Client: What stands out at this site on the YceI-like lipid/polyisoprenoid-binding protein from Flavihumibacter?

Consultant: A loop leucine, which meets both the second and third helices of our minibinder. Every structure and binding outcome here comes from computation, with nothing measured.

Client: The target sequence is MSNLLFILFHLFFTPESKPVAERWIIDKNSVFTIEGKSNVAPFKCQTVQYLNRDTITIFRDNNPNTAFTFGGGLKVMIRWFDCEQQVMTKEMWRTLREKEKPEMKINLIQVGRFKKSGEKVLGVVEVELAGVTKRFEILFEVGNPSPNNLSFSGIRKLSFSDFRLKPPNKLAGLIKVEEDIMVKFKISLRAAG

The starting binder, our first parent, is SEEERFRSFTEFVMKVLKKYGKDMSEEEAEEIVEKAMKDSDDGDPDDVLFWLILYIKAVLKKS

The two are predicted to dock like this:
Amino acid sequence: MSNLLFILFHLFFTPESKPVAERWIIDKNSVFTIEGKSNVAPFKCQTVQYLNRDTITIFRDNNPNTAFTFGGGLKVMIRWFDCEQQVMTKEMWRTLREKEKPEMKINLIQVGRFKKSGEKVLGVVEVELAGVTKRFEILFEVGNPSPNNLSFSGIRKLSFSDFRLKPPNKLAGLIKVEEDIMVKFKISLRAAG
Amino acid sequence: SEEERFRSFTEFVMKVLKKYGKDMSEEEAEEIVEKAMKDSDDGDPDDVLFWLILYIKAVLKKS
Repeated sequence: MSNLLFILFHLFFTPESKPVAERWIIDKNSVFTIEGKSNVAPFKCQTVQYLNRDTITIFRDNNPNTAFTFGGGLKVMIRWFDCEQQVMTKEMWRTLREKEKPEMKINLIQVGRFKKSGEKVLGVVEVELAGVTKRFEILFEVGNPSPNNLSFSGIRKLSFSDFRLKPPNKLAGLIKVEEDIMVKFKISLRAAG
Repeated sequence: SEEERFRSFTEFVMKVLKKYGKDMSEEEAEEIVEKAMKDSDDGDPDDVLFWLILYIKAVLKKS
């Protein structure tokens, strides 16, 4: 008799479990791409490798309806961008103010829950570029989720003015880069063990 | 010399445009070369040539 009351008491007063924190390493194969247009030709600038040893923490709540939240962030050096041609590459670095602000910082704030590869989930990111910080909603595509590997990819149109930047204007206006750019990324994660 | 390179670039622009049916005065070509040198790091000849080729493509694309 007293054992049943004791069992019922424990069922109603179990302590709330703490969120699980998992550490992940940003894989060197993570890629960031900027595509744009000019009155002459389109251009593409892409990071060669993710060379920093950044980690992020993913916080997972037991409630399956809550988004994942994140600690830490990505530091993408502007000098990692290569635009397939040396002069274009130097112009991109200058346009992004690489000398004054050499890092683009990306914080994943939250990402919607997912179960399988190919799922699209809403995420929120905070980007600091050239000394300007902005928050964006991005539709992520989840890649190869497993205990040891995970990736998020996406595409978003941005503008130079989103970060108080101006597109390049060369030869006194004879060569003009368009304001709008397409940003593509793949953030590859490997479990820290 | 820098003067020799400037003259070579001016001639290059005029010759290429003329080959594709565009006549450009020497004064106009010199102005474009000056702008390309201004937009180049220390007037680096490779940078200047890159900008001039882009300019030529832009001119020919509009026709």

What about substituting A58->E and K61->Q in the binder's helix 3?

Consultant: A58 grazes target V40, and K61 grazes target N39 and V40. The mutant is expected to reduce affinity. It has no reliable pose, though a charge beside the valine may be unwelcome.

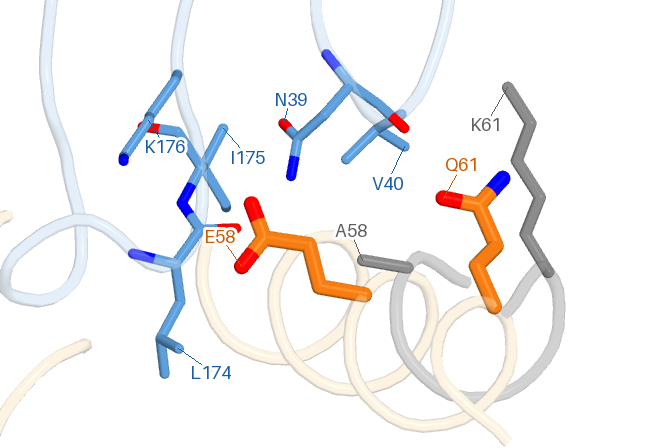
A58->E and K61->Q are overlaid on the parent's pose near target N39 and V40, with old side chains gray, new ones orange and target residues blue. Each close-up shows one of several predicted models, with close polar atoms joined by dashes; the description keeps to bonds found in a majority of the models.

Client: And D39->I with D47->H?

Consultant: D39, in helix 2, rests against target K170 and hydrogen-bonds to the backbone of that loop leucine, L171. D47, in helix 3, touches target V87 and forms a salt bridge with K90. Affinity is expected to fall. The pose is uncertain, but removing two acids near lysines plausibly costs attraction.

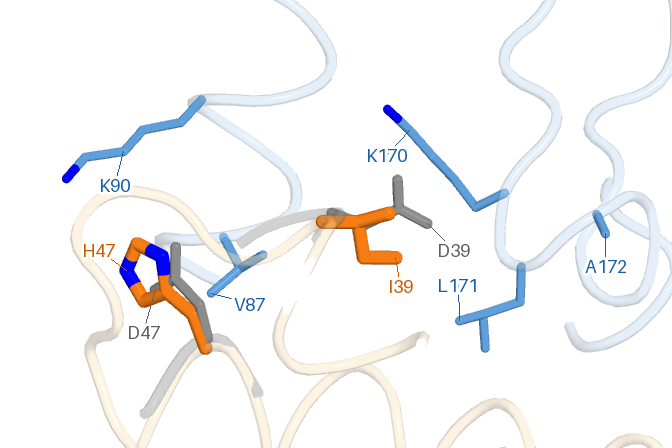
D39->I and D47->H are shown with target V87, K90, K170 and L171.

Client: How about K35->E with F50->H?

Consultant: K35, in helix 2, lies against target L171 and A172; F50, in helix 3, covers target Q85, V87 and M88. Expected affinity hardly changes, so the parent stays. E35 keeps both contacts, while H50 meets target Q86 and V87. New interactions, including a salt bridge from binder D39 to target K170, may offset the lost methionine contact.

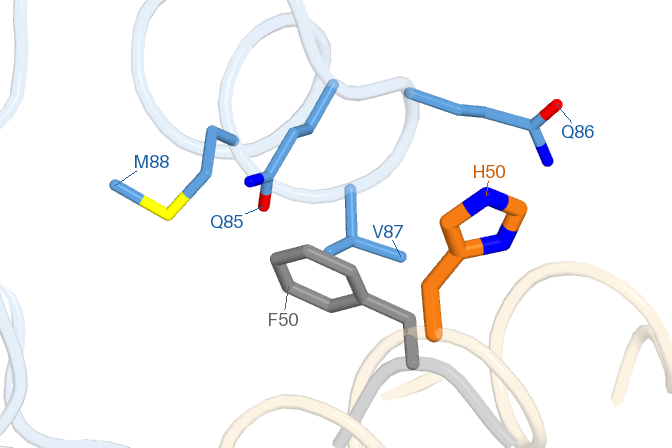
F50->H is shown with target Q85, Q86, V87 and M88.

Client: What of D39->T with D47->L?

Consultant: These replace the same acids, beside target K170 and K90. The pair is expected to reduce affinity. No dependable pose emerges, and lost negative charge is again a possible cause.

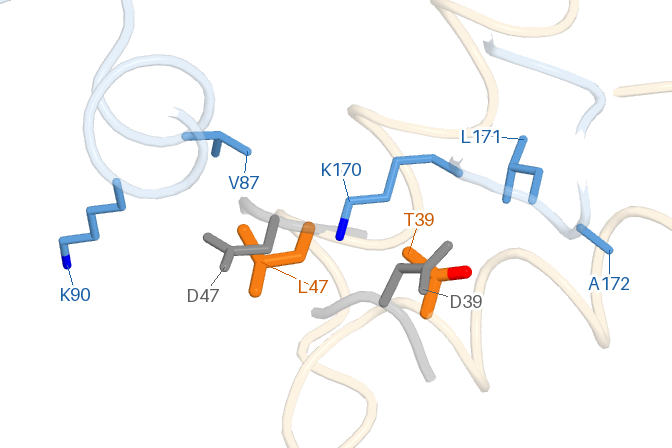
D39->T and D47->L are shown with target V87, K90, K170 and L171.

Client: Suppose we make F50->W and L54->P?

Consultant: F50 covers the patch around target V87, and L54, a turn along, touches target I175. Lower affinity is expected, with no trustworthy pose. Proline probably disrupts helix 3, so tryptophan cannot be judged separately.

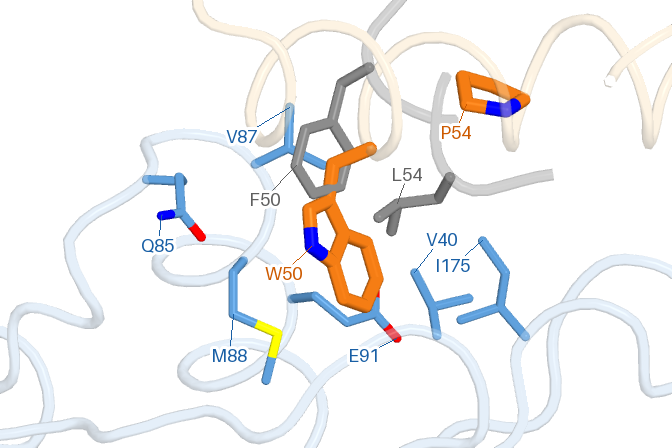
F50->W and L54->P are shown with target V87, M88 and I175.

Client: And V16->T with Y55->F?

Consultant: V16, in helix 1, has no lasting target contact; Y55, in helix 3, lies against target L171 and L174. This mutant is expected to enhance affinity and becomes the parent. F55 keeps both contacts, and T16 stays off the interface. A ring without a hydroxyl may suit the leucines better, though neither substitution is isolated.

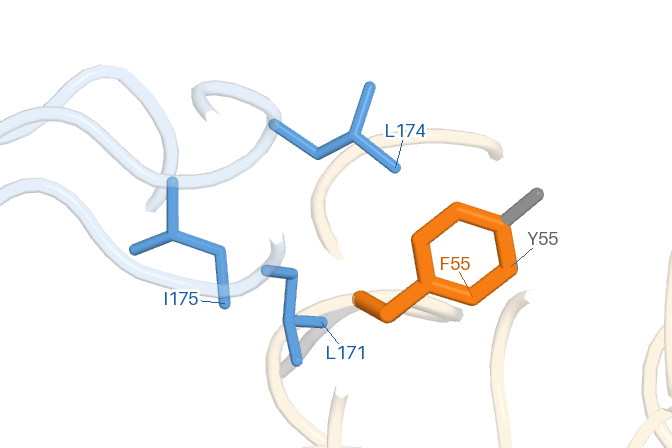
Y55->F is shown with target L171, L174 and I175.

Client: What happens with D39->V and W51->L?

Consultant: D39 holds the target's L171 backbone, while W51, in helix 3, spans target V87, K170 and I175. Expected affinity drops sharply. The pose is unresolved, but valine's side chain cannot hydrogen-bond, and leucine is probably too small to bridge the target's helix and loop.

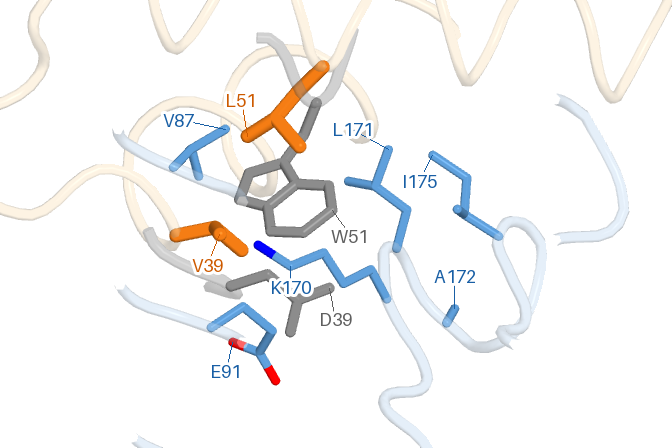
D39->V and W51->L are shown with target V87, K170, L171 and I175.

Client: And F50->D with F55->M?

Consultant: The rings contact target Q85, V87 and M88, and target L171 and L174, respectively. Replacing both is expected to reduce affinity. No convincing pose results, perhaps because aromatic surface is lost and a charge faces nonpolar residues.

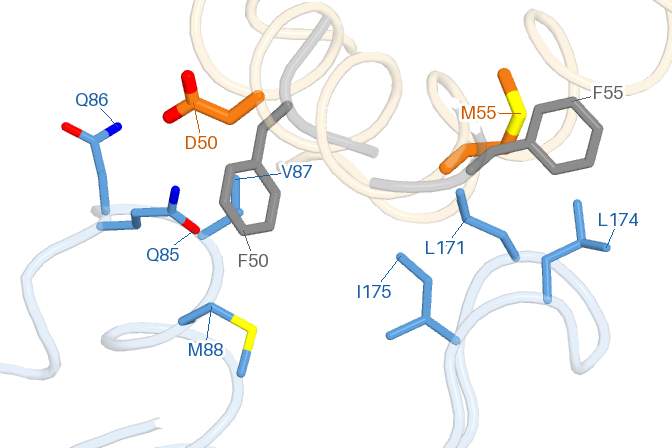
F50->D and F55->M are shown with target V87, M88, L171 and L174.

Client: What about K35->L and A36->D, in helix 2?

Consultant: K35 touches target L171 and A172, while A36 only brushes L171. Affinity is expected to stay about level, and we keep the parent. L35 loses steady contact, but D36 settles against L171 and hydrogen-bonds to its backbone. Binder D39 leaves target K170, and the binder's loop residue D41 loses its salt bridges to target K90 and R94. Gains and losses may cancel.

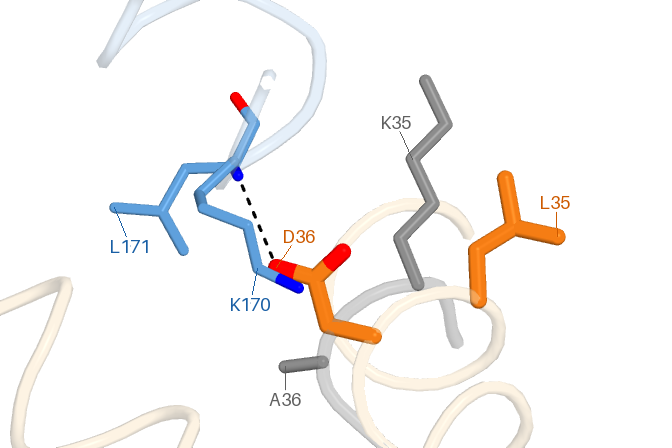
K35->L and A36->D are shown near target K170 and L171, with the parent overlaid on the new pose.

Client: How does D39->E with L54->P fare?

Consultant: D39 meets target K170 and L171, and in this parent L54 touches target V40 and I175. A large loss of affinity is expected, without a credible pose. Glutamate preserves the charge, so the helix-breaking proline is the likelier cause.

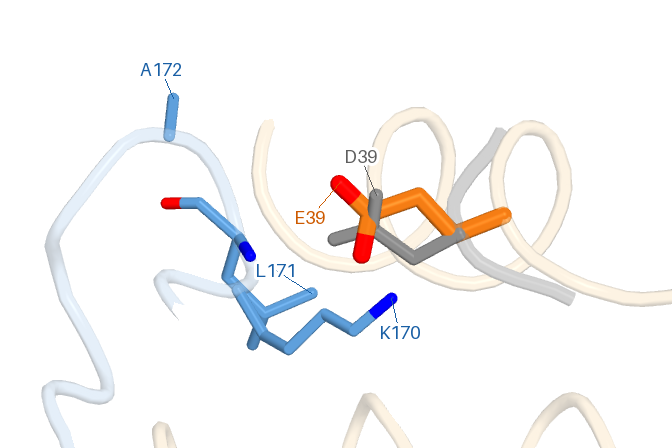
D39->E is overlaid on the parent's pose beside target K170, L171 and A172.

Client: And F55->M with K57->A?

Consultant: F55 contacts both target leucines; K57, also in helix 3, skims target V40. The mutant is expected to reduce affinity. M55 retains L171 but loses L174, A57 still only skims V40, and binder W51 picks up L171. Methionine seems to cover the leucine pair less well than a ring.

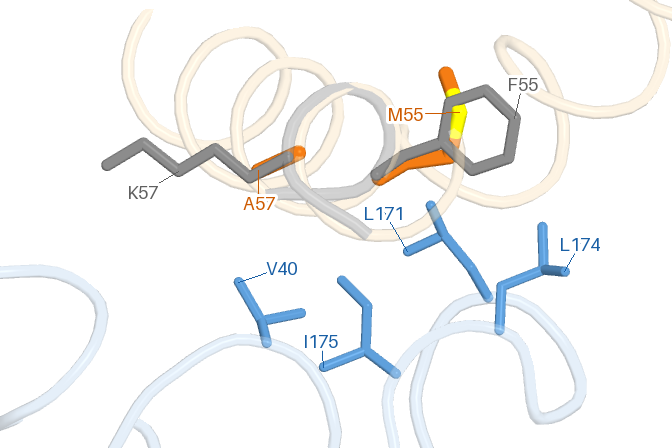
F55->M and K57->A are shown with target V40, L171 and L174.

Client: What about R5->Q with K57->I?

Consultant: R5, in helix 1, makes no persistent target contact, and K57 just reaches target V40. Enhanced affinity is expected, making this the new parent. Q5 remains off the interface, while I57 nestles against V40. A branched nonpolar side chain plausibly suits the valine, though Q5 may contribute.

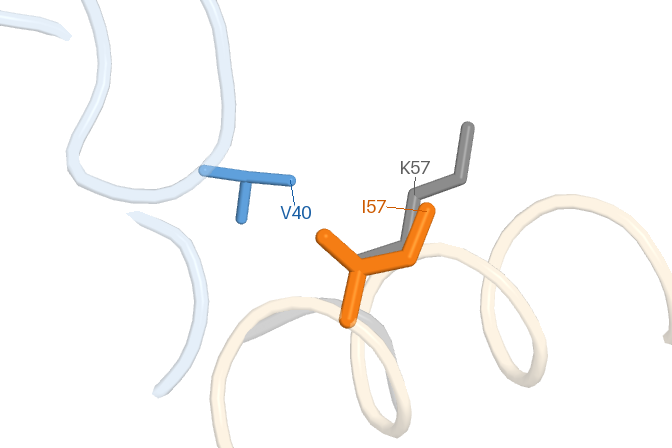
K57->I is shown with target V40.

Client: And F55->N with I57->M?

Consultant: F55 sits against target L171 and L174, and I57 against target V40. Together these substitutions are expected to reduce affinity greatly. The pose is unclear, but small, polar asparagine seems a poor partner for leucines.

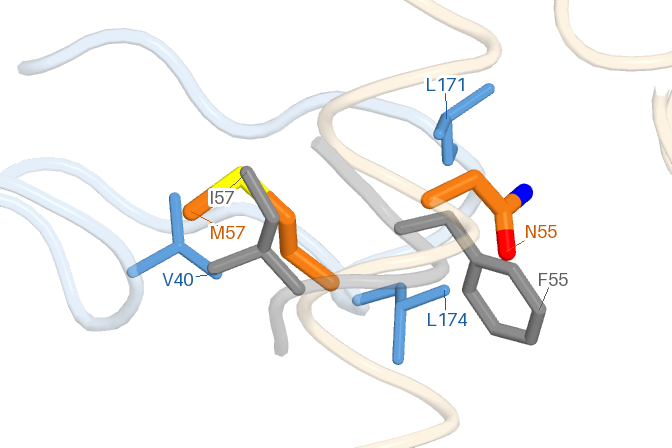
F55->N and I57->M are shown with target V40, L171 and L174.

Client: How about D47->E with A58->L?

Consultant: D47 touches target V87 and pairs with K90; A58 now lightly contacts target N39, V40 and L174. This pair is expected to enhance affinity greatly and is carried forward. E47 preserves the aspartate's interactions, while L58 fits against all three loop residues. Leucine probably fills space that alanine leaves, without the charge of the earlier glutamate at 58, though E47 may share the credit.

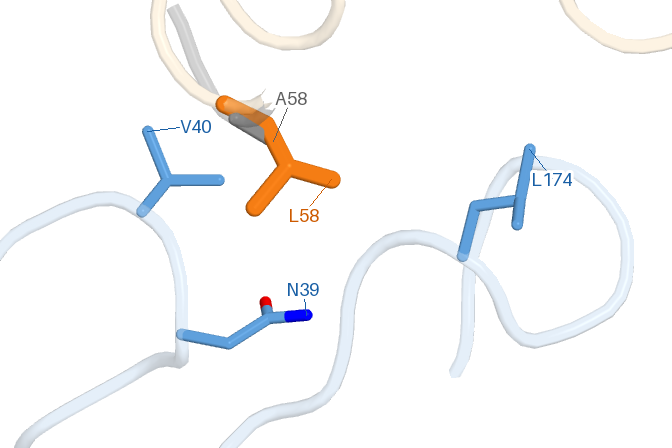
A58->L is shown with target N39, V40 and L174.

Client: And D39->Q with F55->I?

Consultant: D39 touches target K170 and bonds to the L171 backbone; F55 covers target L171 and L174. Expected affinity falls steeply. Q39 keeps those interactions and also leans on L171, but I55 misses L174. Binder W51 gains L171, while K35 loses L171 and A172. Poorer leucine coverage, the lost charge or both could be responsible.

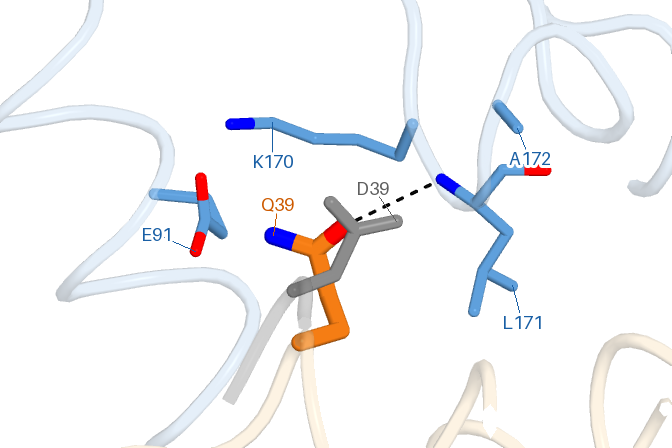
D39->Q is shown with target K170, L171 and A172.

Client: Which design comes out best?

Consultant: The parent carrying R5->Q, V16->T, D47->E, Y55->F, K57->I and A58->L. It has a confidently modelled interface and is expected to enhance affinity greatly over the start. Its sequence is SEEEQFRSFTEFVMKTLKKYGKDMSEEEAEEIVEKAMKDSDDGDPDEVLFWLILFIILVLKKS

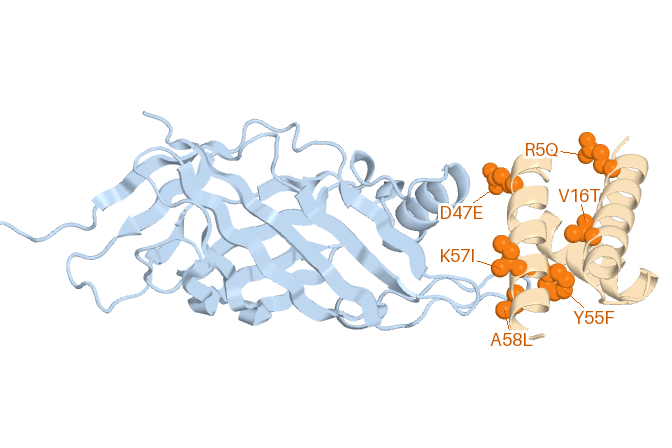
The final complex shows the target in pale blue, the binder in pale orange and substituted side chains as orange spheres.

Client: So what does this target want from a binder?

Consultant: The predictions favor a nonpolar face on an unbroken helix 3. Binder F50 and W51 cover the region around target V87, L54 meets target V40 and I175, and the F55 ring spans target L171 and L174. Branched I57 and L58 fit against target V40, whose backbone hydrogen-bonds to binder K61. Around that face they favor acids: binder D39 by target K170, D41 by K90 and R94, and E47 by K90. Binder positions 35 and 36 appear more tolerant, and histidine may serve at 50.

With the caution that every substitution comes paired, the predictions argue against proline at 54, nonaromatic residues at 50, 51 or 55, a charge at 58, and losing the acids at 39 and 47.